Substitutions in a nanobody designed against a MoaD/ThiS family protein

The target is a MoaD/ThiS family protein from Candidatus Hadarchaeia.

Target sequence: MVKIEARYLLMFYRYTNKWKEMIELGKERPTVRDFIEELRKRYGQKIIDALIDPKTGDVRYEPDLAEGKKAVRILLNGRMIWWLKGLDTELKDGDVIQLFG

Starting nanobody, numbered sequentially along the chain: QVQLQESGGGLVQAGGSLRLSCAASGTTFKIYIDGWYRQAPGKQREWVAGIVNFGSTDYADFVKGRFTISRDNAKNTVFLQMNSLKPEDTAVYYCNRRDIRHPSRQGPWGKGTQVTVSS

Backbone model:
């Protein structure tokens, strides 16, 4: 059981109605992808549409002006996940994930 | 597709400096991440520093402000300025470019450039 702190900044506050929450992930070696699936369960597809670019299947790092979608940044313990393994980055107990949009 | 060529390695005394170059050709990604990595004998390859083509940078903790990554967009070249070198910096250094849309994909790897720091 891995417990992480999720922090919701800018537009992500509006999707969740909170600045932060603790999230437990039951998988033995969960990843950022597993965390995002948990967000889908809690907040529905709308938060996924904001987070994930359907064309790539990865984080919406670039804006989509035609669809009105903002660029998204995800930090793990203050470091952008793109320096790590992106969505495949493994999470540890006590990690802090920040979502900016 | 992109091809990368590392250069600038060599033998240097502890406390010295080296500047590594990574010349890229054939780049097609709109937004990409360049990184320097190193691999010492018997160890796994480890990330050293990164730069996104729009300028954002980050460094592994073990460099502690001794290394600086930069780029020259006109030459499509990424640099690693390595100062205050230590014997533990001895390794083959590699550069690698990743599409930001698939940051978990790393490789293919080039031959690298050997850095040897004598005590």
């Amino acid at each position: 059981m891995v417990k992480i702190e999720a922090r919701y900044l800018l537009m992500f506050y509006r999707y969740t109605n909170k600045w932060k929450e603790m999230i437990e992930l039951g998988k033995e070696r969960p990843t950022v992808r597993d965390f995002i699936e948990e967000l889908r369960k809690r907040y529905g597809q709308k938060i996924i549409d904001a987070l994930i670019d359907p064309k790539t299947g990865d984080v919406r790092y670039e804006p989509d002006l035609a669809e009105g979608k903002k660029a998204v940044r995800i930090l793990l313990n203050g470091r952008m996940i793109w320096w790590l393994k992106g969505l495949d980055t493994e999470l540890k107990d006590g990690d802090v994930i920040q979502l900016f949009g | 597709q992109v091809q990368l060529q590392e250069s600038g390695g060599g033998l240097v005394q502890a406390g010295g400096s080296l500047r590594l170059s990574c010349a890229a050709s054939g780049t097609t990604f709109k937004i990409y991440i360049d990184g320097w990595y190193r691999q010492a004998p018997g160890k796994q390859r480890e990330w050293v520093a990164g730069i996104v083509n729009f300028g954002s940078t980050d460094y592994a903790d073990f460099v502690k402000g001794r290394f600086t990554i930069s780029r020259d967009n006109a030459k499509n070249t990424v640099f690693l300025q390595m100062n205050s070198l230590k014997p533990e910096d001895t390794a083959v250094y590699y550069c690698n470019r990743r599409d930001i849309r698939h940051p978990s994909r790393q490789g293919p790897w080039g031959k690298g450039t050997q850095v040897t720091v004598s005590s």

All structures and outcomes described here are computed predictions, and none comes from measurement.

The first mutant has proline in place of Ser104 in the nanobody's CDR3, and it ranks worse than the starting design, which serves as the template. The serine rests against target Asp88, whereas the mutant has no reliable pose. Proline restricts the backbone and lacks an amide hydrogen, and either property may disturb this loop.

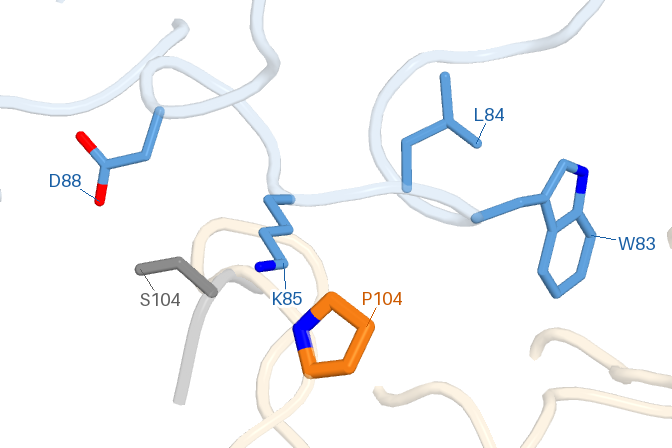
Proline in place of Ser104, overlaid on the template's pose near target Lys85 and Asp88, with the old side chain gray, the new one orange and target residues blue. Only one of the repeated predictions is pictured each time, with dashes for its possible hydrogen bonds; a bond that most other predictions lack is treated as absent in the text.

With tyrosine in place of Arg98 in CDR3, the design ranks far worse. The arginine hydrogen-bonds to the backbone of Trp82 and Leu84 in a target helix, and without it no dependable complex is predicted. A rigid ring with one hydroxyl probably cannot replace a long side chain bearing several hydrogen-bond donors.

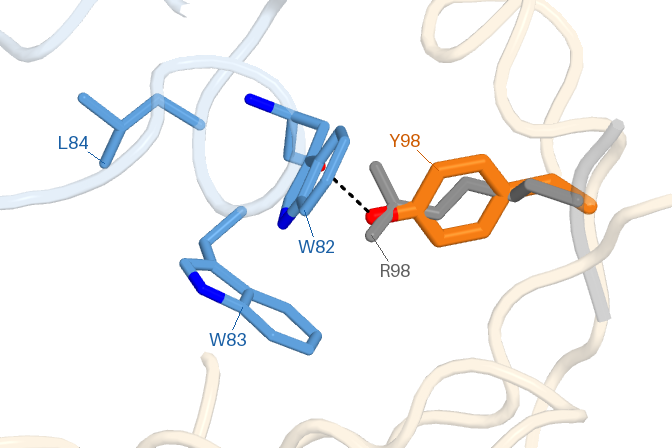
Tyrosine in place of Arg98, with target Trp82, Trp83 and Leu84.

A CDR2 mutant combines threonine in place of Ser56, valine in place of Asp58 and phenylalanine in place of Tyr59, and ranks far worse. In the template, Ser56 grazes target Trp83, the nanobody's Asp58 lies against that tryptophan and forms a salt bridge with target Arg79, and Tyr59 makes a backbone hydrogen bond to Arg79. The mutant's pose is uncertain. Valine removes a polar group from the interface, but the three effects cannot be separated.

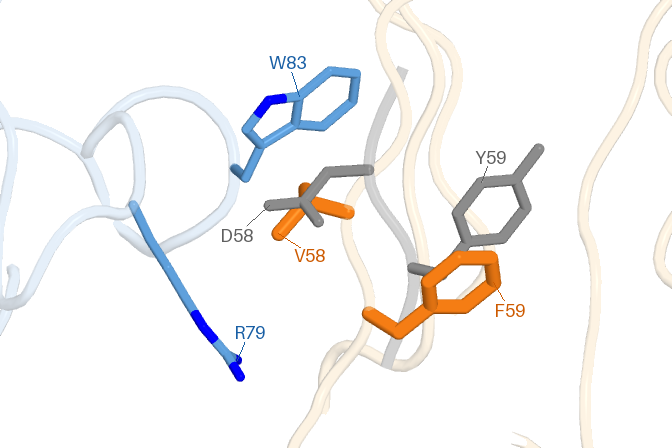
Valine in place of Asp58 and phenylalanine in place of Tyr59, with target Arg79 and Trp83.

Glutamate in place of Ser104 ranks far worse. The serine's contact with target Asp88 gives way to a complex that cannot be modelled with confidence. A longer, negatively charged side chain is probably unwelcome beside an aspartate.

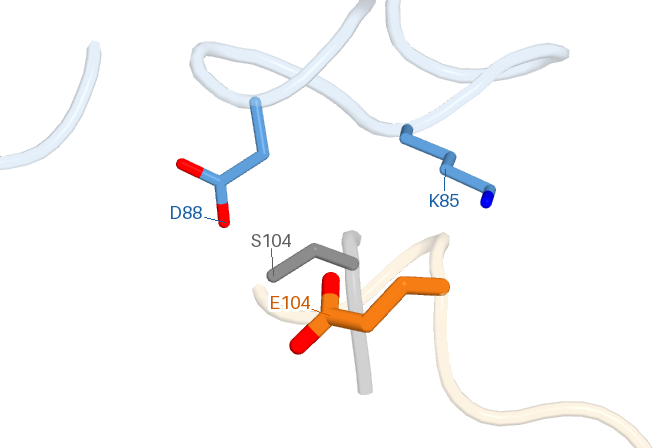
Glutamate in place of Ser104, with target Lys85 and Asp88.

Leucine in place of Lys30 in CDR1, together with leucine in place of Gly50 in CDR2, gives a far worse ranking and no reliable pose. Lys30 has no consistent contact with the target, while Gly50 lies just within reach of target Trp83. Crowding of that tryptophan is plausible, although the CDR1 substitution may contribute.

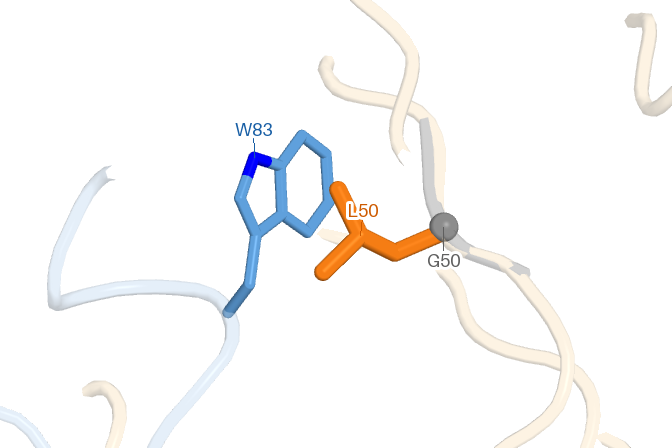
Leucine in place of Gly50, overlaid on the template's pose beside target Trp83.

The mutant with only tyrosine in place of Gly50 ranks far worse. The glycine's marginal contact with target Trp83 is not turned into aromatic packing, and the pose becomes uncertain. Glycine may matter because it leaves room for the target's ring, so a faint contact need not signal space to fill.

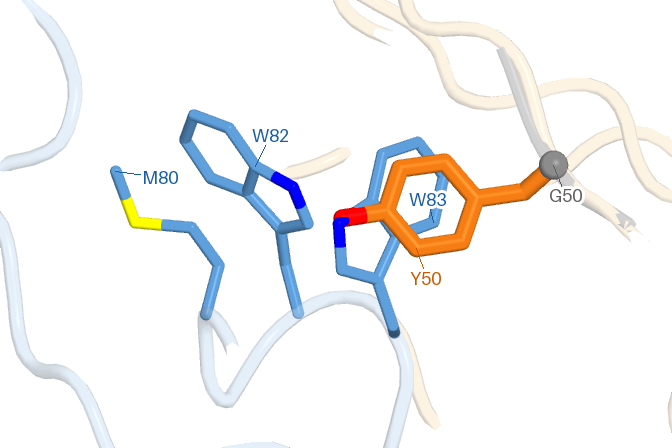
Tyrosine in place of Gly50, with target Met80, Trp82 and Trp83.

Asparagine in place of Ile31 in CDR1 ranks better, and this mutant becomes the template. The isoleucine only brushes target Glu62, and the asparagine has no persistent contact, so local interactions do not explain the gain. Elsewhere, framework Trp47 meets target Leu84 and CDR3 Pro103 meets target Asp58. Ser104 leaves target Asp88 and makes a backbone hydrogen bond to target Asp58, which suggests that CDR3 settles differently.

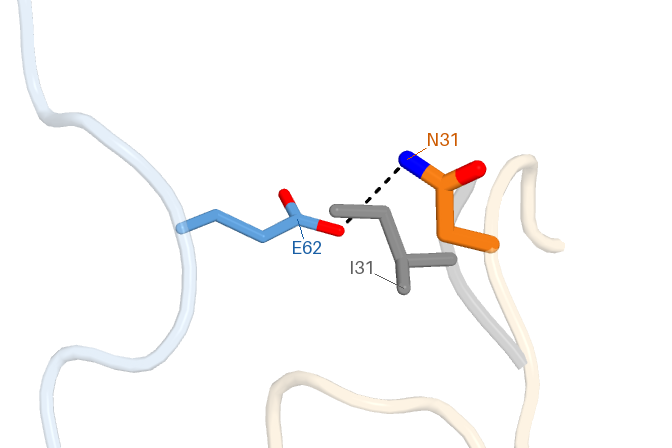
Asparagine in place of Ile31, with target Glu62.

Placing isoleucine at Pro103 in CDR3 gives a better-ranking design, which is carried forward. The proline lies against target Asp58 and Trp82. Isoleucine makes a backbone hydrogen bond to that aspartate and packs against target Val59, Trp82 and Gly86. Its free amide hydrogen and branched nonpolar side chain probably both suit this site. The gain comes despite Trp47 losing contacts with target Trp83 and Leu84, and CDR3 Gln106 losing touch with target Lys85.

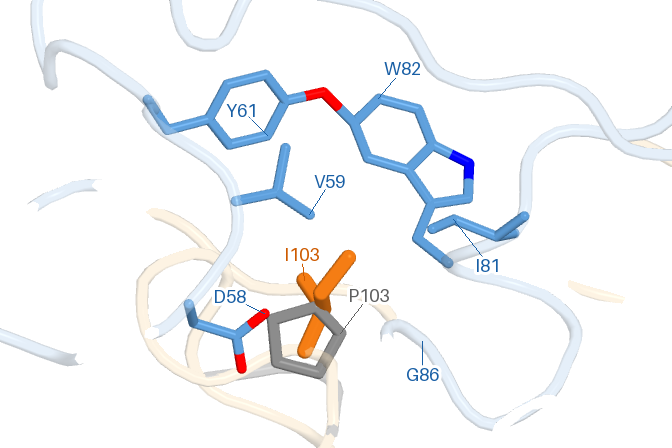
Isoleucine in place of Pro103, with target Asp58, Val59, Trp82 and Gly86.

The design ranks worse with leucine in place of both Ile103 and Ser104. Leu103 keeps the backbone bond to target Asp58 and the contact with Trp82, but trades Val59 and Gly86 for Tyr61. In this template Ser104 hydrogen-bonds to target Asp58 through both backbone and side chain, bonds to the backbone of Leu87 and touches Gly86. Leu104 merely rests on the aspartate. A new salt bridge from CDR3 Arg101 to target Glu62 apparently does not offset these combined losses.

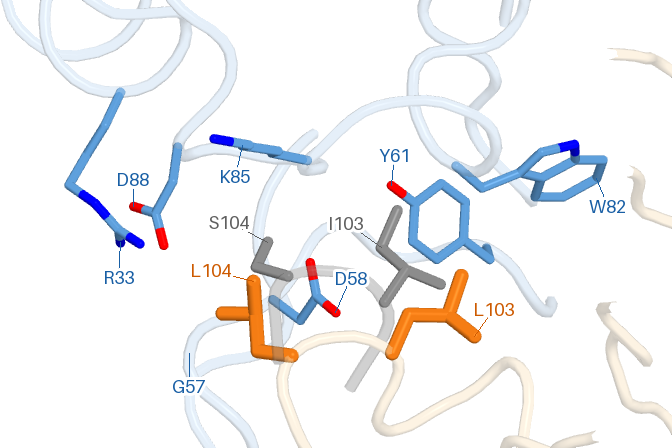
Leucines in place of Ile103 and Ser104, with target Asp58, Tyr61 and Trp82.

On the current template, glutamate in place of Ser104 ranks far worse. The serine's hydrogen bonds disappear, and the new carboxylate sits close to that of target Asp58. Repulsion probably adds to the cost of the lost bonds.

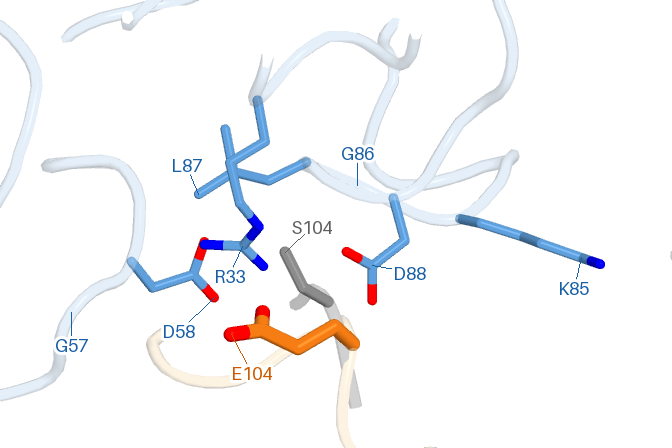
Glutamate in place of Ser104, with target Asp58, Gly86, Leu87 and Asp88.

Lysine in place of Ser104 ranks worse. It forms a salt bridge with target Asp58, but gives up the serine's hydrogen bonds and approaches the positive charge of target Arg33. With both charges nearby, the site appears to suit a small neutral hydroxyl better than a long side chain of either sign.

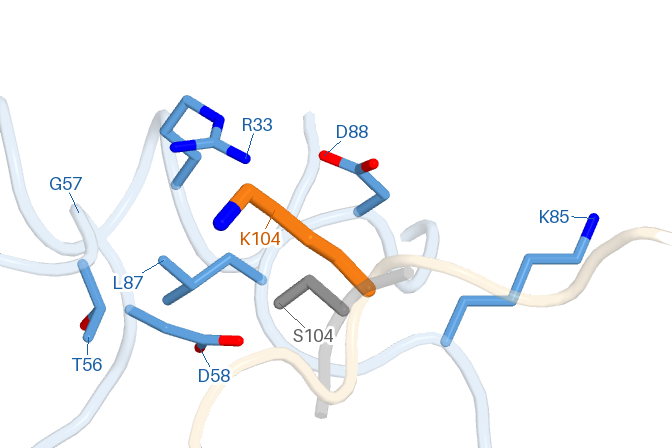
Lysine in place of Ser104, with target Arg33, Asp58 and Leu87.

Pairing aspartate in place of Ser56 with leucine in place of Ser104 produces a mutant that ranks far worse. Position 56 of the nanobody grazes target Trp83 both before and after. Leu104 keeps the backbone bond to target Asp58 and packs against it and Leu87, but the serine's other hydrogen bonds are gone. That loss is a likely factor, though a cost from the added charge in CDR2 is not excluded.

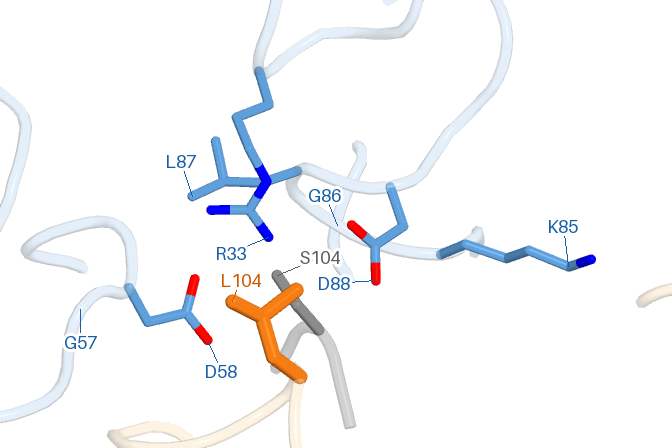
Leucine in place of Ser104, with target Asp58, Gly86 and Leu87.

Glutamine in place of Tyr59 in CDR2 leaves the ranking about the same, and the template is retained. Both residues make the same backbone hydrogen bond to target Arg79, which may explain why the ring is dispensable. Trp47 regains its contacts with target Trp83 and Leu84 without evident benefit.

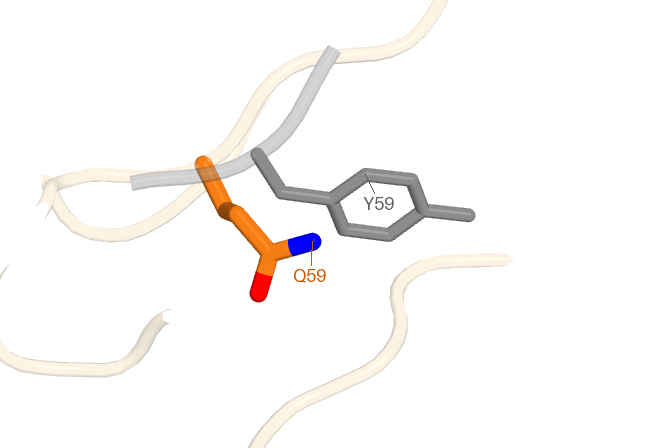
Glutamine in place of Tyr59, with no target residue near enough to be drawn.

A CDR3 mutant with arginine in place of His102 and glycine in place of Ile103 ranks far worse. The histidine lies against target Thr56 and the isoleucine against Val59, Trp82 and Gly86, whereas the mutant has no trustworthy pose. Glycine removes nonpolar packing and may loosen the loop, but its share of the effect is unknown.

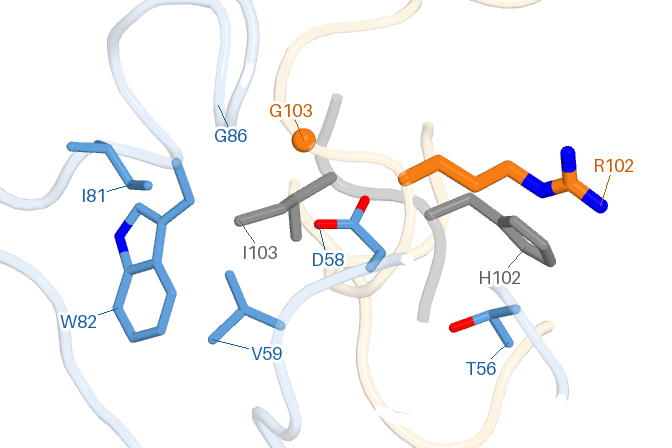
Arginine in place of His102 and glycine in place of Ile103, with target Thr56, Val59, Trp82 and Gly86.

Alanine in place of Gly50 with phenylalanine in place of Ile51 ranks far worse. Both original CDR2 residues touch target Trp83 only lightly, and the enlarged pair yields no dependable complex. This fits a shortage of space at position 50, although the phenylalanine could itself distort the nanobody.

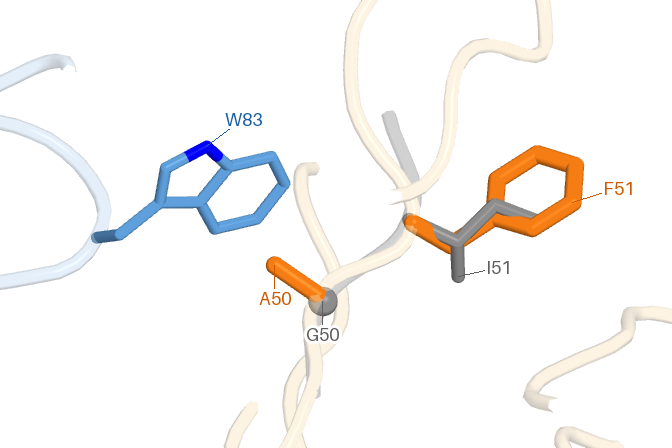
Alanine in place of Gly50 and phenylalanine in place of Ile51, overlaid on the template's pose beside target Trp83.

With threonine in place of Val52 in CDR2 and leucine in place of Ile100 in CDR3, the mutant ranks better and becomes the template. Threonine keeps the valine's contact with target Trp83 but not with Trp82. Leucine, like isoleucine, packs against target Tyr61 and Trp82. Asn31 now reaches target Tyr61, and Gln106 returns to target Lys85. These conservative substitutions may refine the fit around the aromatic rings, but neither can be credited alone.

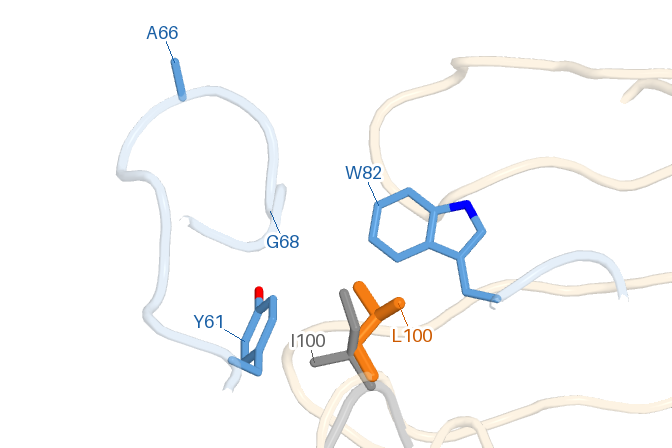
Leucine in place of Ile100, with target Tyr61 and Trp82.

The ranking is essentially unchanged by leucine in place of Arg101, so the template stays. The arginine only skims target Thr56, Asp58 and Tyr61, while leucine packs against Tyr61 and makes a backbone hydrogen bond to Thr56. CDR2 Phe54 gains contact with target Lys70, but Asn31 loses target Tyr61 and Ile103 loses target Ile81. The gains and losses may cancel, and a positive charge seems unnecessary here.

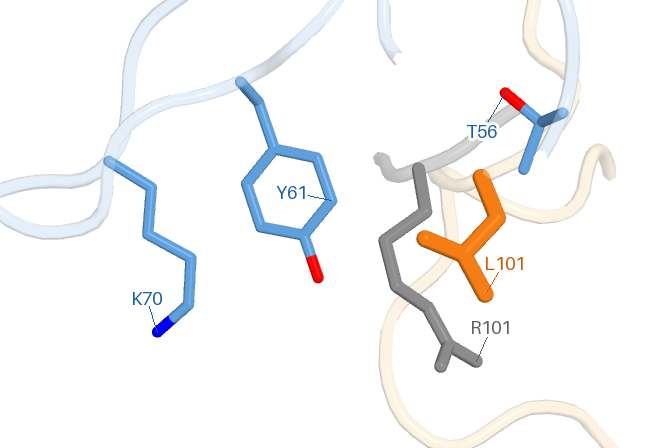
Leucine in place of Arg101, with target Thr56, Tyr61 and Lys70.

Serine in place of Phe54, glutamine in place of Asp58 and tyrosine in place of Arg101 together rank better, and all three are kept. Serine gives up the phenylalanine's contacts with target Glu67 and Gly68. Glutamine exchanges the salt bridge to target Arg79 and the packing on Trp83 for a hydrogen bond to Trp83. Tyrosine replaces the arginine's glancing contacts with packing against target Tyr61 and Pro63, surfaces that suit an aromatic ring. Framework Tyr37 gains a hydrogen bond to the backbone of target Trp83, and Tyr59 loses its bond to Arg79. The individual contributions are unresolved, but the salt bridge is evidently dispensable in this combination.

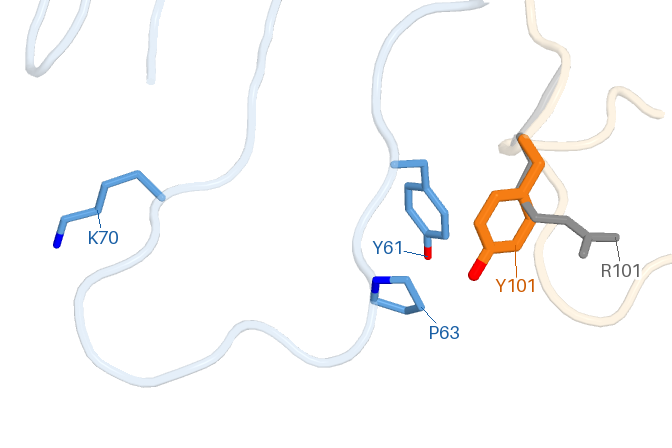
Tyrosine in place of Arg101, with target Tyr61, Pro63 and Lys70.

This last mutant is the best design overall. It ranks far better than the start and has a confidently predicted interface, carrying Asn31, Thr52, Ser54, Gln58, Leu100, Tyr101 and Ile103 as its substitutions.

Final nanobody: QVQLQESGGGLVQAGGSLRLSCAASGTTFKNYIDGWYRQAPGKQREWVAGITNSGSTQYADFVKGRFTISRDNAKNTVFLQMNSLKPEDTAVYYCNRRDLYHISRQGPWGKGTQVTVSS

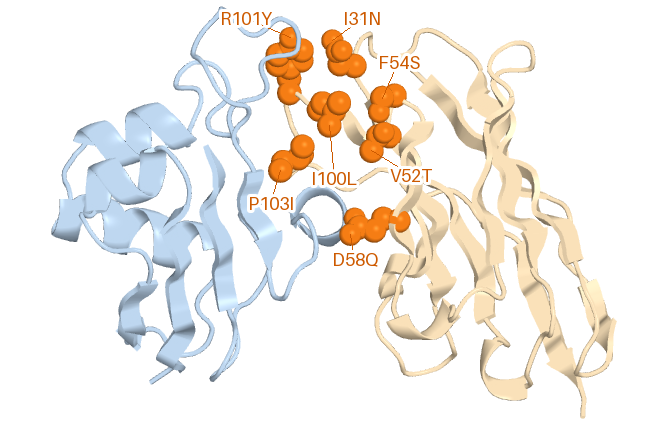
The final complex, with the target pale blue, the nanobody pale orange and side chains that differ from the start shown as orange spheres.

The predictions favor a binder that surrounds the target's helical Trp82 and Trp83 and extends CDR3 over the neighboring loops. Nanobody Ile33, Trp47 and Thr52 pack against one or both tryptophans, while Tyr37 and Gln58 hydrogen-bond to Trp83. Arginine is favored at position 98, where it bonds to the helix backbone. Aliphatic side chains at 100 and 103 cover target Trp82, with isoleucine preferred to proline at 103. Target Tyr61 is met by Leu100, a polar Asn31 and Tyr101, although position 101 tolerates varied chemistry. Position 104 calls for a small neutral serine that bonds to target Asp58 and the backbone of Leu87.

The predictions disfavor charge, bulk or proline at nanobody position 104 and tyrosine at 98. Every mutant that enlarges Gly50 ranks far worse, though only tyrosine is tested alone, and stripping the side chain from position 103 also appears risky. Added salt bridges and extra contacts do not by themselves improve a design against this target, whose predicted preference is for close packing around its aromatic residues and well-placed hydrogen bonds.